Editing a nanobody against the flagellar protein FliL

We begin with a nanobody of 123 residues that had no settled way of sitting on its target: the prediction could not place it with any confidence. That target was the flagellar protein FliL from Enterobacteriaceae, and the sequence used may cover just one domain of it.

Here is the target: MYIGVTLRLKDEATRARLNEYLPEVRSRLLLLFSRQNAAELSTEAGKQKLIAAIKETLAAPLVAGQPRQVVTDVLYTAFILR

And here is the starting design: QVQLVETGGGLVQPGGSLRLSCTASGFTYGKYFDNWVRQAPGKGLEWLSGIDYDGSNAYYVDSVKGRFTISRDNAKNTLYLQMNSLQPDDTAVYFCARQDDDFDPGFNIVAYWGQGTQVTVSS

Structure prediction before any mutation:
């Protein structure tokens, strides 16, 4: 299973924060993807559910006291199920 | 300050072709990876294609391979999408989007978006 994503972010400040803590961002996504079920993801409903989960897992602040991240859109740039 | 403007949309019959353009202005010197993205009525955003800053590599989602061709002309600060064999399912608003880092097939962040141009494929 291989999932590639492209993020659209609310603003430049959000982009800057995610870039500063990019290893943490990648770690959150890796863990999220490791828990996914390939059969569920083959459906449109499953793909939409994962988009919502990506937005939520990235919303949590990267540093205590910082605001929640707003990811406005998630696009699949690669989606390979085996 | 920075701006991406799409043009070239319109109404076309099934089987037809359109060429979209996206002109970038106000950007500082840099190596930008550029993308085409669309949104069909009532649907989410769909990434279609991307191209390296110098045009050396182009990338496509499987559904448009062989029909769509991305290209760029850096002298004109313009990104292109040649769309052939258009079908009703290609009806959407098409956006260009720019990122300031290299393409990573697993993870990308797109910083800049255009306002979009409408493409309608209908008989």
């Amino acid at each position: 299973m291989y999932i590639g994503v492209t993020l659209r972010l609310k603003d430049e400040a959000t982009r800057a924060r995610l870039n500063e803590y990019l290893p943490e961002v990648r770690s959150r996504l890796l863990l999220l993807f490791s828990r996914q079920n390939a059969a569920e993801l083959s459906t449109e409903a499953g793909k939409q559910k994962l988009i919502a989960a990506i937005k939520e897992t990235l919303a949590a602040p990267l540093v205590a006291g910082q605001p929640r991240q707003v990811v406005t859109d998630v696009l699949y740039t690669a989606f390979i199920l085996r | 300050q920075v701006q991406l403007v799409e043009t070239g949309g319109g109404l076309v019959q099934p089987g037809g072709s359109l060429r979209l353009s996206c002109t970038a202005s106000g950007f500082t010197y840099g190596k930008y990876f550029d993308n085409w993205v669309r949104q069909a009525p009532g649907k989410g955003l769909e990434w279609l294609s991307g191209i390296d800053y110098d045009g050396s590599n182009a990338y496509y989602v499987d559904s448009v391979k062989g029909r769509f061709t991305i290209s760029r002309d850096n002298a004109k600060n313009t990104l292109y999408l040649q769309m052939n064999s258009l079908q009703p399912d290609d009806t959407a608003v098409y956006f260009c989007a720019r990122q300031d880092d290299d393409f990573d097939p697993g993870f990308n962040i797109v910083a800049y978006w255009g306002q979009g141009t409408q493409v309608t494929v209908s008989s």

Every structure and outcome that follows was computed, and none was checked by experiment. Residues are numbered sequentially along each chain, without an antibody numbering scheme. In each round, a script edited the best design so far, which I will call the parent sequence.

1. The first round tried N108P+V110Y in the binder's CDR3, its third hypervariable loop. With the starting design unplaced, I cannot tell you what Asn108 or Val110 touched. The prediction was that the pair likely disfavored complex formation, and the parent sequence stayed as it was. The variant had no reliable placement either, so contacts offer no explanation. Proline removes a backbone hydrogen-bond donor and tyrosine adds bulk, and either might have mattered.

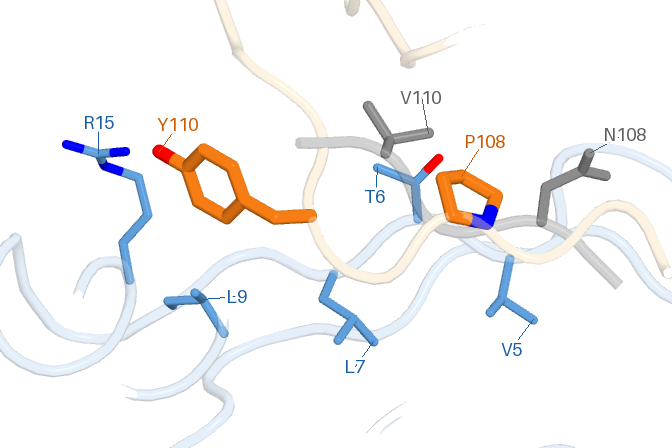
N108P+V110Y near target Val5, Thr6, Leu7, Leu9 and Arg15, with the old binder laid onto the new pose, old side chains in gray, new ones in orange and target residues in blue. Only one of the repeated predictions is pictured each time, with dashes for its possible hydrogen bonds; the text goes by what most predictions agree on, which may be fewer bonds.

2. Next came F107M+I109V, which exchanged an aromatic ring for a flexible chain and shortened an isoleucine in the same loop. The binder's Phe107 and Ile109 likewise had no partners we could trust. With these edits, the complex was expected to be less stable, and they were dropped. The binder's position remained uncertain. Both edits reduced hydrophobic bulk, which may have been the cost, but no dependable structure backs that guess.

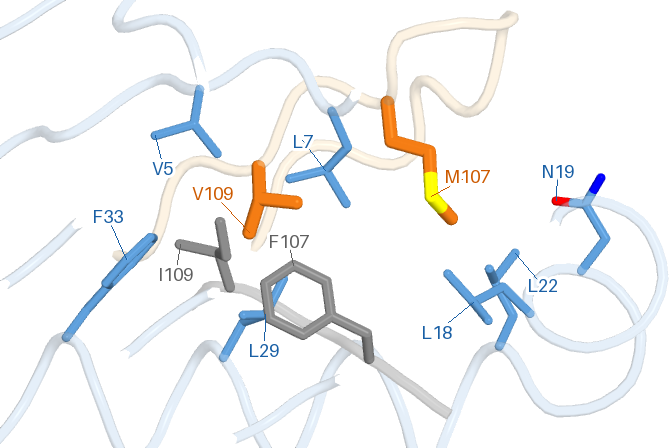
F107M+I109V, with the old binder laid onto the new pose, among target Val5, Leu7, Leu18, Asn19, Leu22, Leu29 and Phe33.

3. G106E+V110A put an acidic side chain where CDR3 had a glycine, and trimmed a valine to alanine. Neither old residue had contacts that could be assigned. This variant was predicted to bind the target far more tightly than the parent sequence, and it took over that role. Now we had a confident pose. The binder's Glu106 rested against target Tyr2 and formed a backbone-to-backbone hydrogen bond with target Val5, while the binder's Ala110 bonded in the same way to target Leu7. Those target residues lie in a strand, so the loop seems to have lined up beside it like an added strand of a sheet. Losing a flexible glycine may have steadied that shape, or alanine may have fitted more easily; the edits came together, so neither gets sole credit.

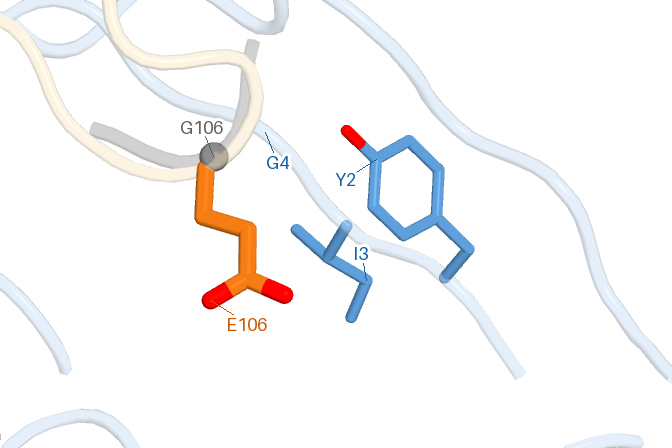
G106E beside target Tyr2, Ile3 and Gly4.

4. F107L changed a binder residue whose surroundings we could now see. Phe107 lay against Leu7 on the target's strand and against its helical residues Leu22, Val25, Arg26 and Leu29. In the model, the edit made the nanobody bind better, and it was carried forward. Leu107 kept target Leu7, Arg26 and Leu29 but gave up Leu22 and Val25. Notice that the extent of contact does not explain the gain. Perhaps leucine sat more comfortably than a rigid ring in this largely hydrophobic space between strand and helix.

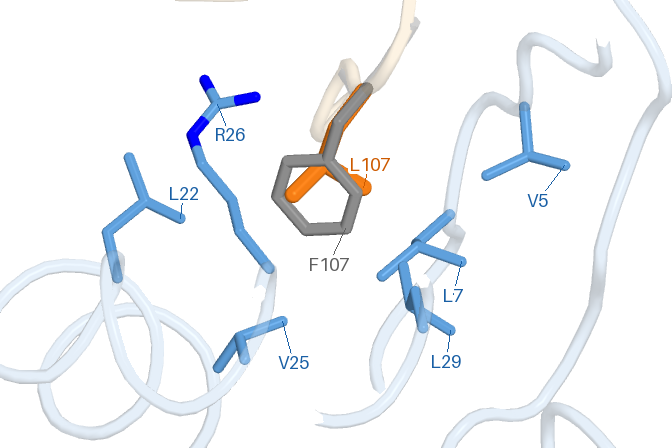
F107L among target Val5, Leu7, Leu22, Val25, Arg26 and Leu29.

5. One step along the loop was N108Y. The binder's Asn108 made backbone hydrogen bonds with target Val5 and Leu7 and leaned on Thr6 between them. By the calculation, N108Y likely disfavored complex formation to a large degree, and it was discarded. The binder could no longer be placed reliably. My reading is that a bulky ring was hard to accommodate in the middle of the strand pairing.

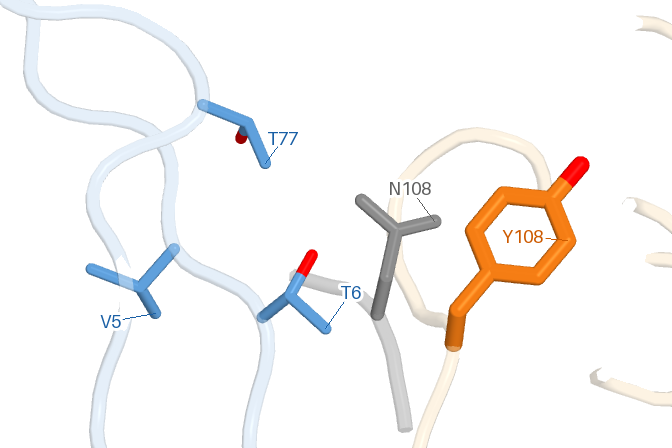
N108Y, laid onto the earlier design's pose, with target Val5, Thr6 and Thr77.

6. D104S removed a negative charge from CDR3, where Asp104 formed a salt bridge with Arg26 in a target helix. Once the binder acquired this edit, the modelled complex was much less stable, so aspartate stayed. Ser104 only grazed the arginine. Elsewhere, the binder's Glu106 came away from target Tyr2, and its Tyr112 gained a hydrogen bond to target Glu12. The lost charge pair is the likeliest cause, since a short, neutral serine cannot supply it.

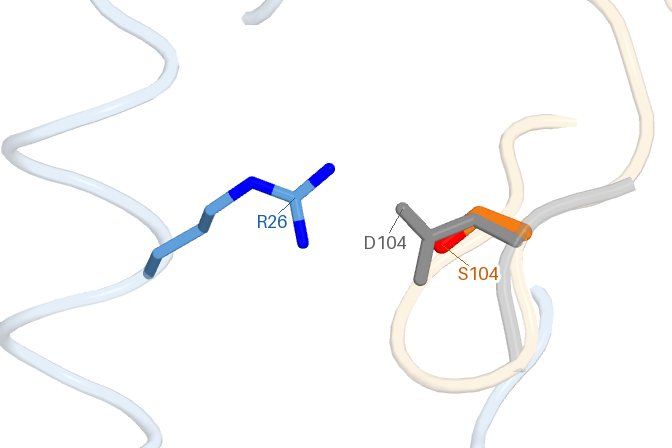
D104S opposite target Arg26.

7. L107D introduced a charge where the binder's Leu107 nestled against target Leu7, Arg26 and Leu29. The variant was expected to bind far less tightly than the parent sequence and was set aside. No trustworthy pose emerged. You might have thought aspartate could pair with the target's arginine, but the other neighbors were leucines, and stripping water from a carboxylate to bury it among them was probably too costly.

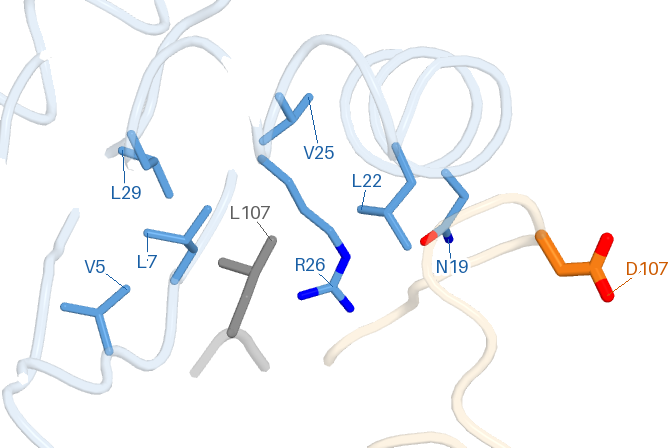
L107D, laid onto the earlier design's pose, among target Val5, Leu7, Asn19, Leu22, Val25, Arg26 and Leu29.

8. L107W+I109S enlarged one hydrophobic side chain of the binder and made another small and polar. Leu107 touched target Leu7, Arg26 and Leu29, while Ile109 touched target Leu7, Leu9 and Arg15. Together, the edits made predicted binding much worse, and neither was kept. The complex lost its defined arrangement. Tryptophan may have crowded its site, serine may have left the target's leucines uncovered, or both; this round cannot separate them.

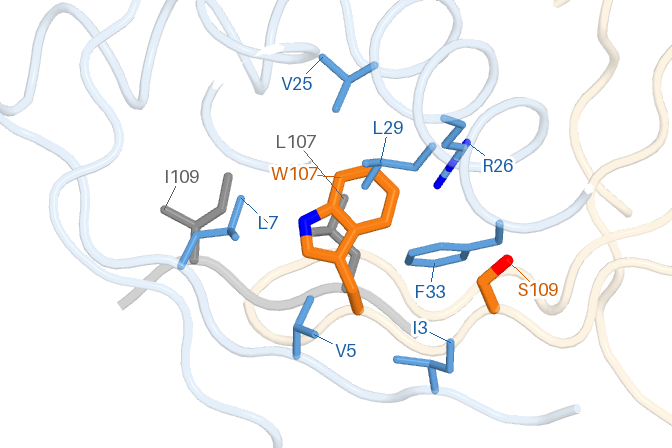
L107W+I109S with target Ile3, Val5, Leu7, Val25, Arg26, Leu29 and Phe33.

9. N108M offered a flexible, nonpolar chain in place of the binder's Asn108, which lay on target Thr6 and paired with the backbone of Val5 and Leu7. The edit was computed to strongly disfavor complex formation, and asparagine remained. Yet Met108 preserved those contacts and also reached target Thr77. The binder's Ile109 even picked up target Leu18, and its Tyr112 hydrogen-bonded to target Glu12. The contacts do not account for this result. Taken with the tyrosine, it suggests that the position preferred something compact and polar.

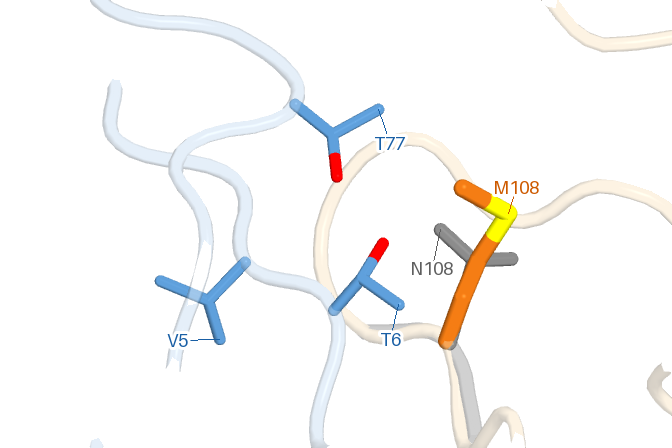
N108M alongside target Val5, Thr6 and Thr77.

10. E106R reversed a charge on the binder. Glu106 had been resting on target Tyr2, with its backbone bonded to target Val5. With arginine there, the complex was predicted to be less stable, and the parent sequence stood. Arg106 held the same contacts, but the binder's neighboring Leu107 lost touch with target Arg26. A plausible inference is that a positive charge was unwelcome so near the target's own arginine.

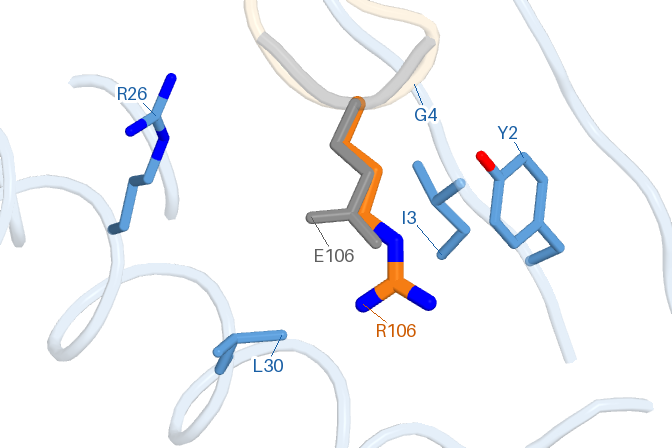
E106R near target Tyr2, Ile3, Gly4, Arg26 and Leu30.

11. L107G took away the binder side chain that sat against target Leu7, Arg26 and Leu29. In the prediction, this variant bound much less tightly than the parent sequence, and it went no further. Its position on the target became uncertain. Glycine presumably left the hydrophobic space empty and loosened the loop as well. So the earlier gain from phenylalanine to leucine did not mean that smaller was always better.

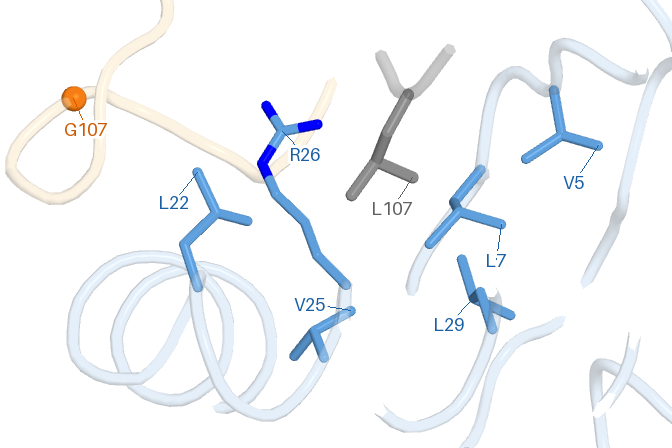
L107G, laid onto the earlier design's pose, with target Val5, Leu7, Leu22, Val25, Arg26 and Leu29.

12. D104Q replaced the binder's Asp104, the salt-bridge partner of target Arg26, with a longer, neutral amide. That made the nanobody's computed binding far worse, and the edit was rejected. Gln104 found no lasting partner on the target. The binder's Glu106 also slipped off target Tyr2, and its Leu107 off target Arg26. Hydrogen-bonding ability apparently could not stand in for charge, and the salt bridge may have helped seat the adjoining stretch of loop.

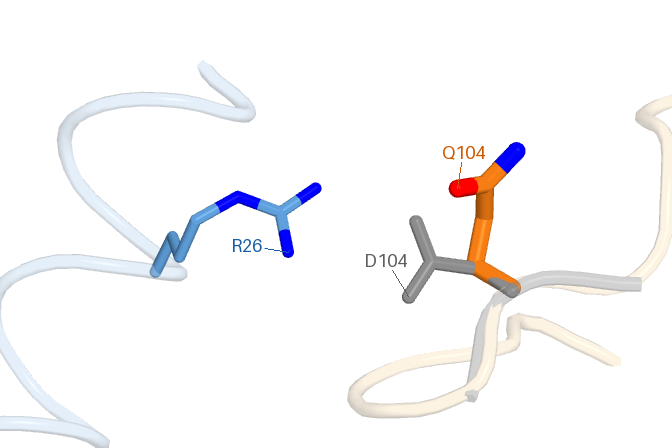
D104Q shown with target Arg26.

13. Y112F removed a hydroxyl at the end of CDR3, where Tyr112 only brushed the target's helical Glu12 and Arg15. According to the model, this likely left complex formation about unaffected, and the parent sequence kept its tyrosine. Phe112 made no consistent contact with the target. The hydroxyl seems to have contributed little in this design, as you might expect from so marginal a contact.

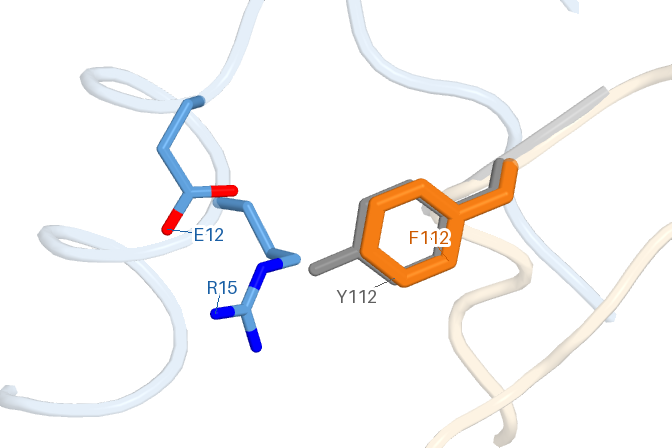
Y112F near target Glu12 and Arg15.

14. D100M+A110S altered two separate parts of CDR3. Asp100 formed a salt bridge with target Arg15, and Ala110 shared a backbone hydrogen bond with target Leu7. Given both edits, the complex was expected to be far less stable, and we carry neither forward. There was no dependable pose to inspect. It is tempting to blame the missing charge, but serine could also have disturbed the strand pairing, and neither edit was tried alone.

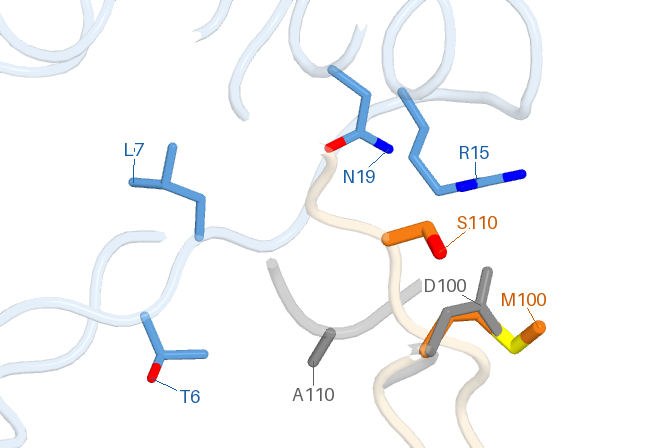
D100M+A110S, laid onto the earlier design's pose, with target Thr6, Leu7, Arg15 and Asn19.

15. D104I put a branched hydrocarbon where the binder's Asp104 paired with target Arg26. The variant was modelled as binding far less tightly than the parent sequence, which stayed unchanged. Ile104 did lie against the arginine, and the binder's Glu106 gained a backbone hydrogen bond to target Tyr2, although its Leu107 lost target Arg26. Serine, glutamine and isoleucine differ widely in shape and polarity, and all fared badly, which points to the negative charge they all lacked.

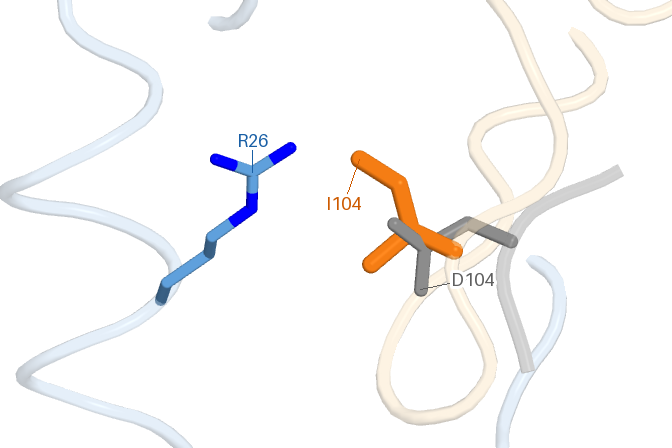
D104I next to target Arg26.

16. E106I+L107F made one binder position nonpolar and restored the original ring at the next. Glu106 contacted target Tyr2 and Val5, and Leu107 contacted target Leu7, Arg26 and Leu29. The pair was predicted to make the nanobody bind much worse, and was dropped. Ile106 kept the backbone bond to target Val5 but left Tyr2. Phe107 met target Leu7, Leu22, Val25 and Leu29, though not Arg26, and the binder's Ile109 reached target Leu18. Round 4 suggests that phenylalanine bore part of the cost, and losing glutamate may have added to it.

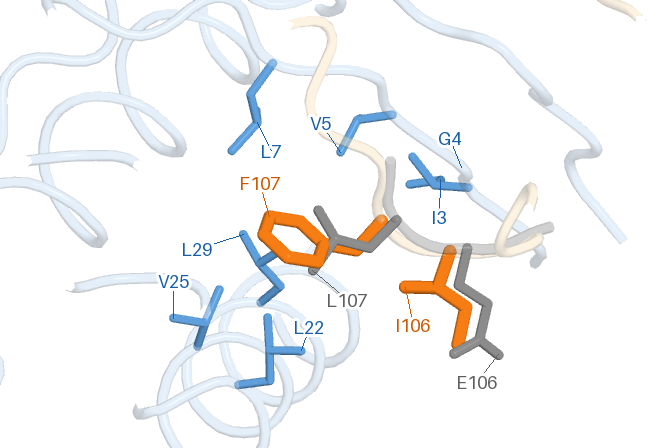
E106I+L107F among target Ile3, Gly4, Val5, Leu7, Leu22, Val25 and Leu29.

17. E106D+L107F combined that ring with a shorter acid. Again, the binder's Glu106 started out on target Tyr2 and Val5, and its Leu107 on target Leu7, Arg26 and Leu29. The calculation indicated that these edits heavily disfavored complex formation, so the parent sequence held. The binder shifted on the target. Asp106 still touched target Tyr2 but lost the backbone bond to Val5, and Phe107 retained only target Leu29. Keeping the negative charge was apparently not enough, at least with phenylalanine next door.

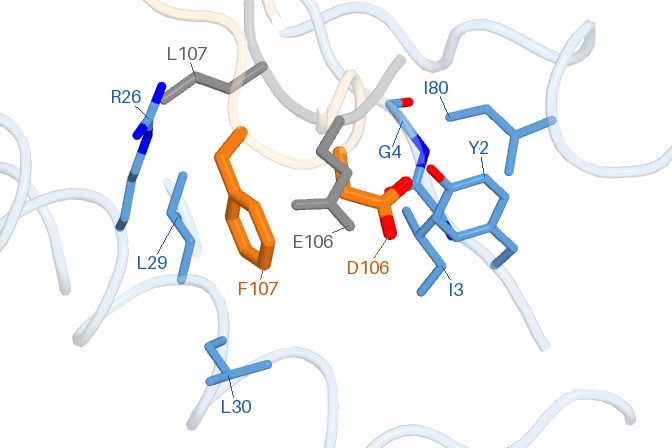
E106D+L107F with target Tyr2, Ile3, Gly4, Arg26, Leu29, Leu30 and Ile80.

18. I109F placed a ring at the binder's Ile109, which lay against target Leu7, Leu9 and Arg15. With this edit, the complex was predicted to be more stable, and the variant became the parent sequence. Phe109 kept those neighbors and extended to the target's helical Leu18, Asn19 and Leu22. The binder's Asp101 gained a salt bridge with target Arg15, and its Ala110 a backbone hydrogen bond with target Leu9, although its Asp100 came close to the like-charged target Glu12. The ring probably filled room between strand and helix that isoleucine could not reach.

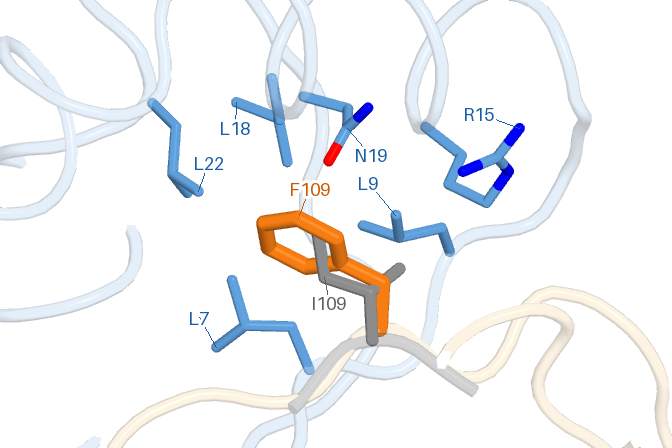
I109F among target Leu7, Leu9, Arg15, Leu18, Asn19 and Leu22.

That left G106E+F107L+I109F+V110A as the best design overall. It had a confidently modelled interface and was predicted to bind far better than the starting design.

Here is its sequence: QVQLVETGGGLVQPGGSLRLSCTASGFTYGKYFDNWVRQAPGKGLEWLSGIDYDGSNAYYVDSVKGRFTISRDNAKNTLYLQMNSLQPDDTAVYFCARQDDDFDPELNFAAYWGQGTQVTVSS

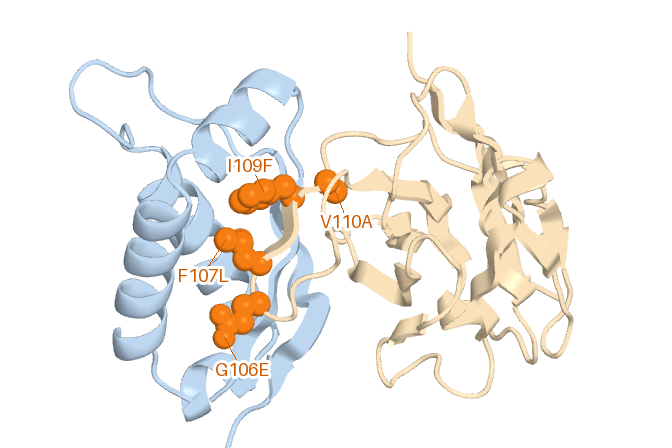
The whole final complex, with the target in pale blue, the binder in pale orange and the side chains that differ from the start as orange spheres.

So what does this target want from a binder? The predictions favored a CDR3 running alongside the target's first strand. In the final model, the backbones of binder Glu106, Asn108 and Ala110 paired with the stretch containing target Val5, Leu7 and Leu9, and binder Pro105 added a backbone hydrogen bond to target Tyr2. Side chains mattered here too: the preferred set was glutamate at 106, a compact asparagine at 108 and alanine at 110, though alanine's contribution was never isolated. Between strand and helices, the predictions favored hydrophobic residues of matched size, leucine at binder position 107 and phenylalanine at 109.

Around that core, they favored acids facing the target's arginines. Binder Asp104 paired with target Arg26, joined in the final model by Glu106, while binder Asp100 and Asp101 paired with target Arg15. The binder's framework residues Val37, Leu45, Trp47 and Trp113 gathered on target Leu75, though no round tested them. Binder Tyr112 ended up hydrogen-bonded to target Glu12, but its hydroxyl had seemed dispensable earlier.

Finally, the predictions argued against removing the charge at binder position 104, reversing it at 106, emptying or charging 107, and enlarging 108, even where the new side chain appeared to touch more of the target.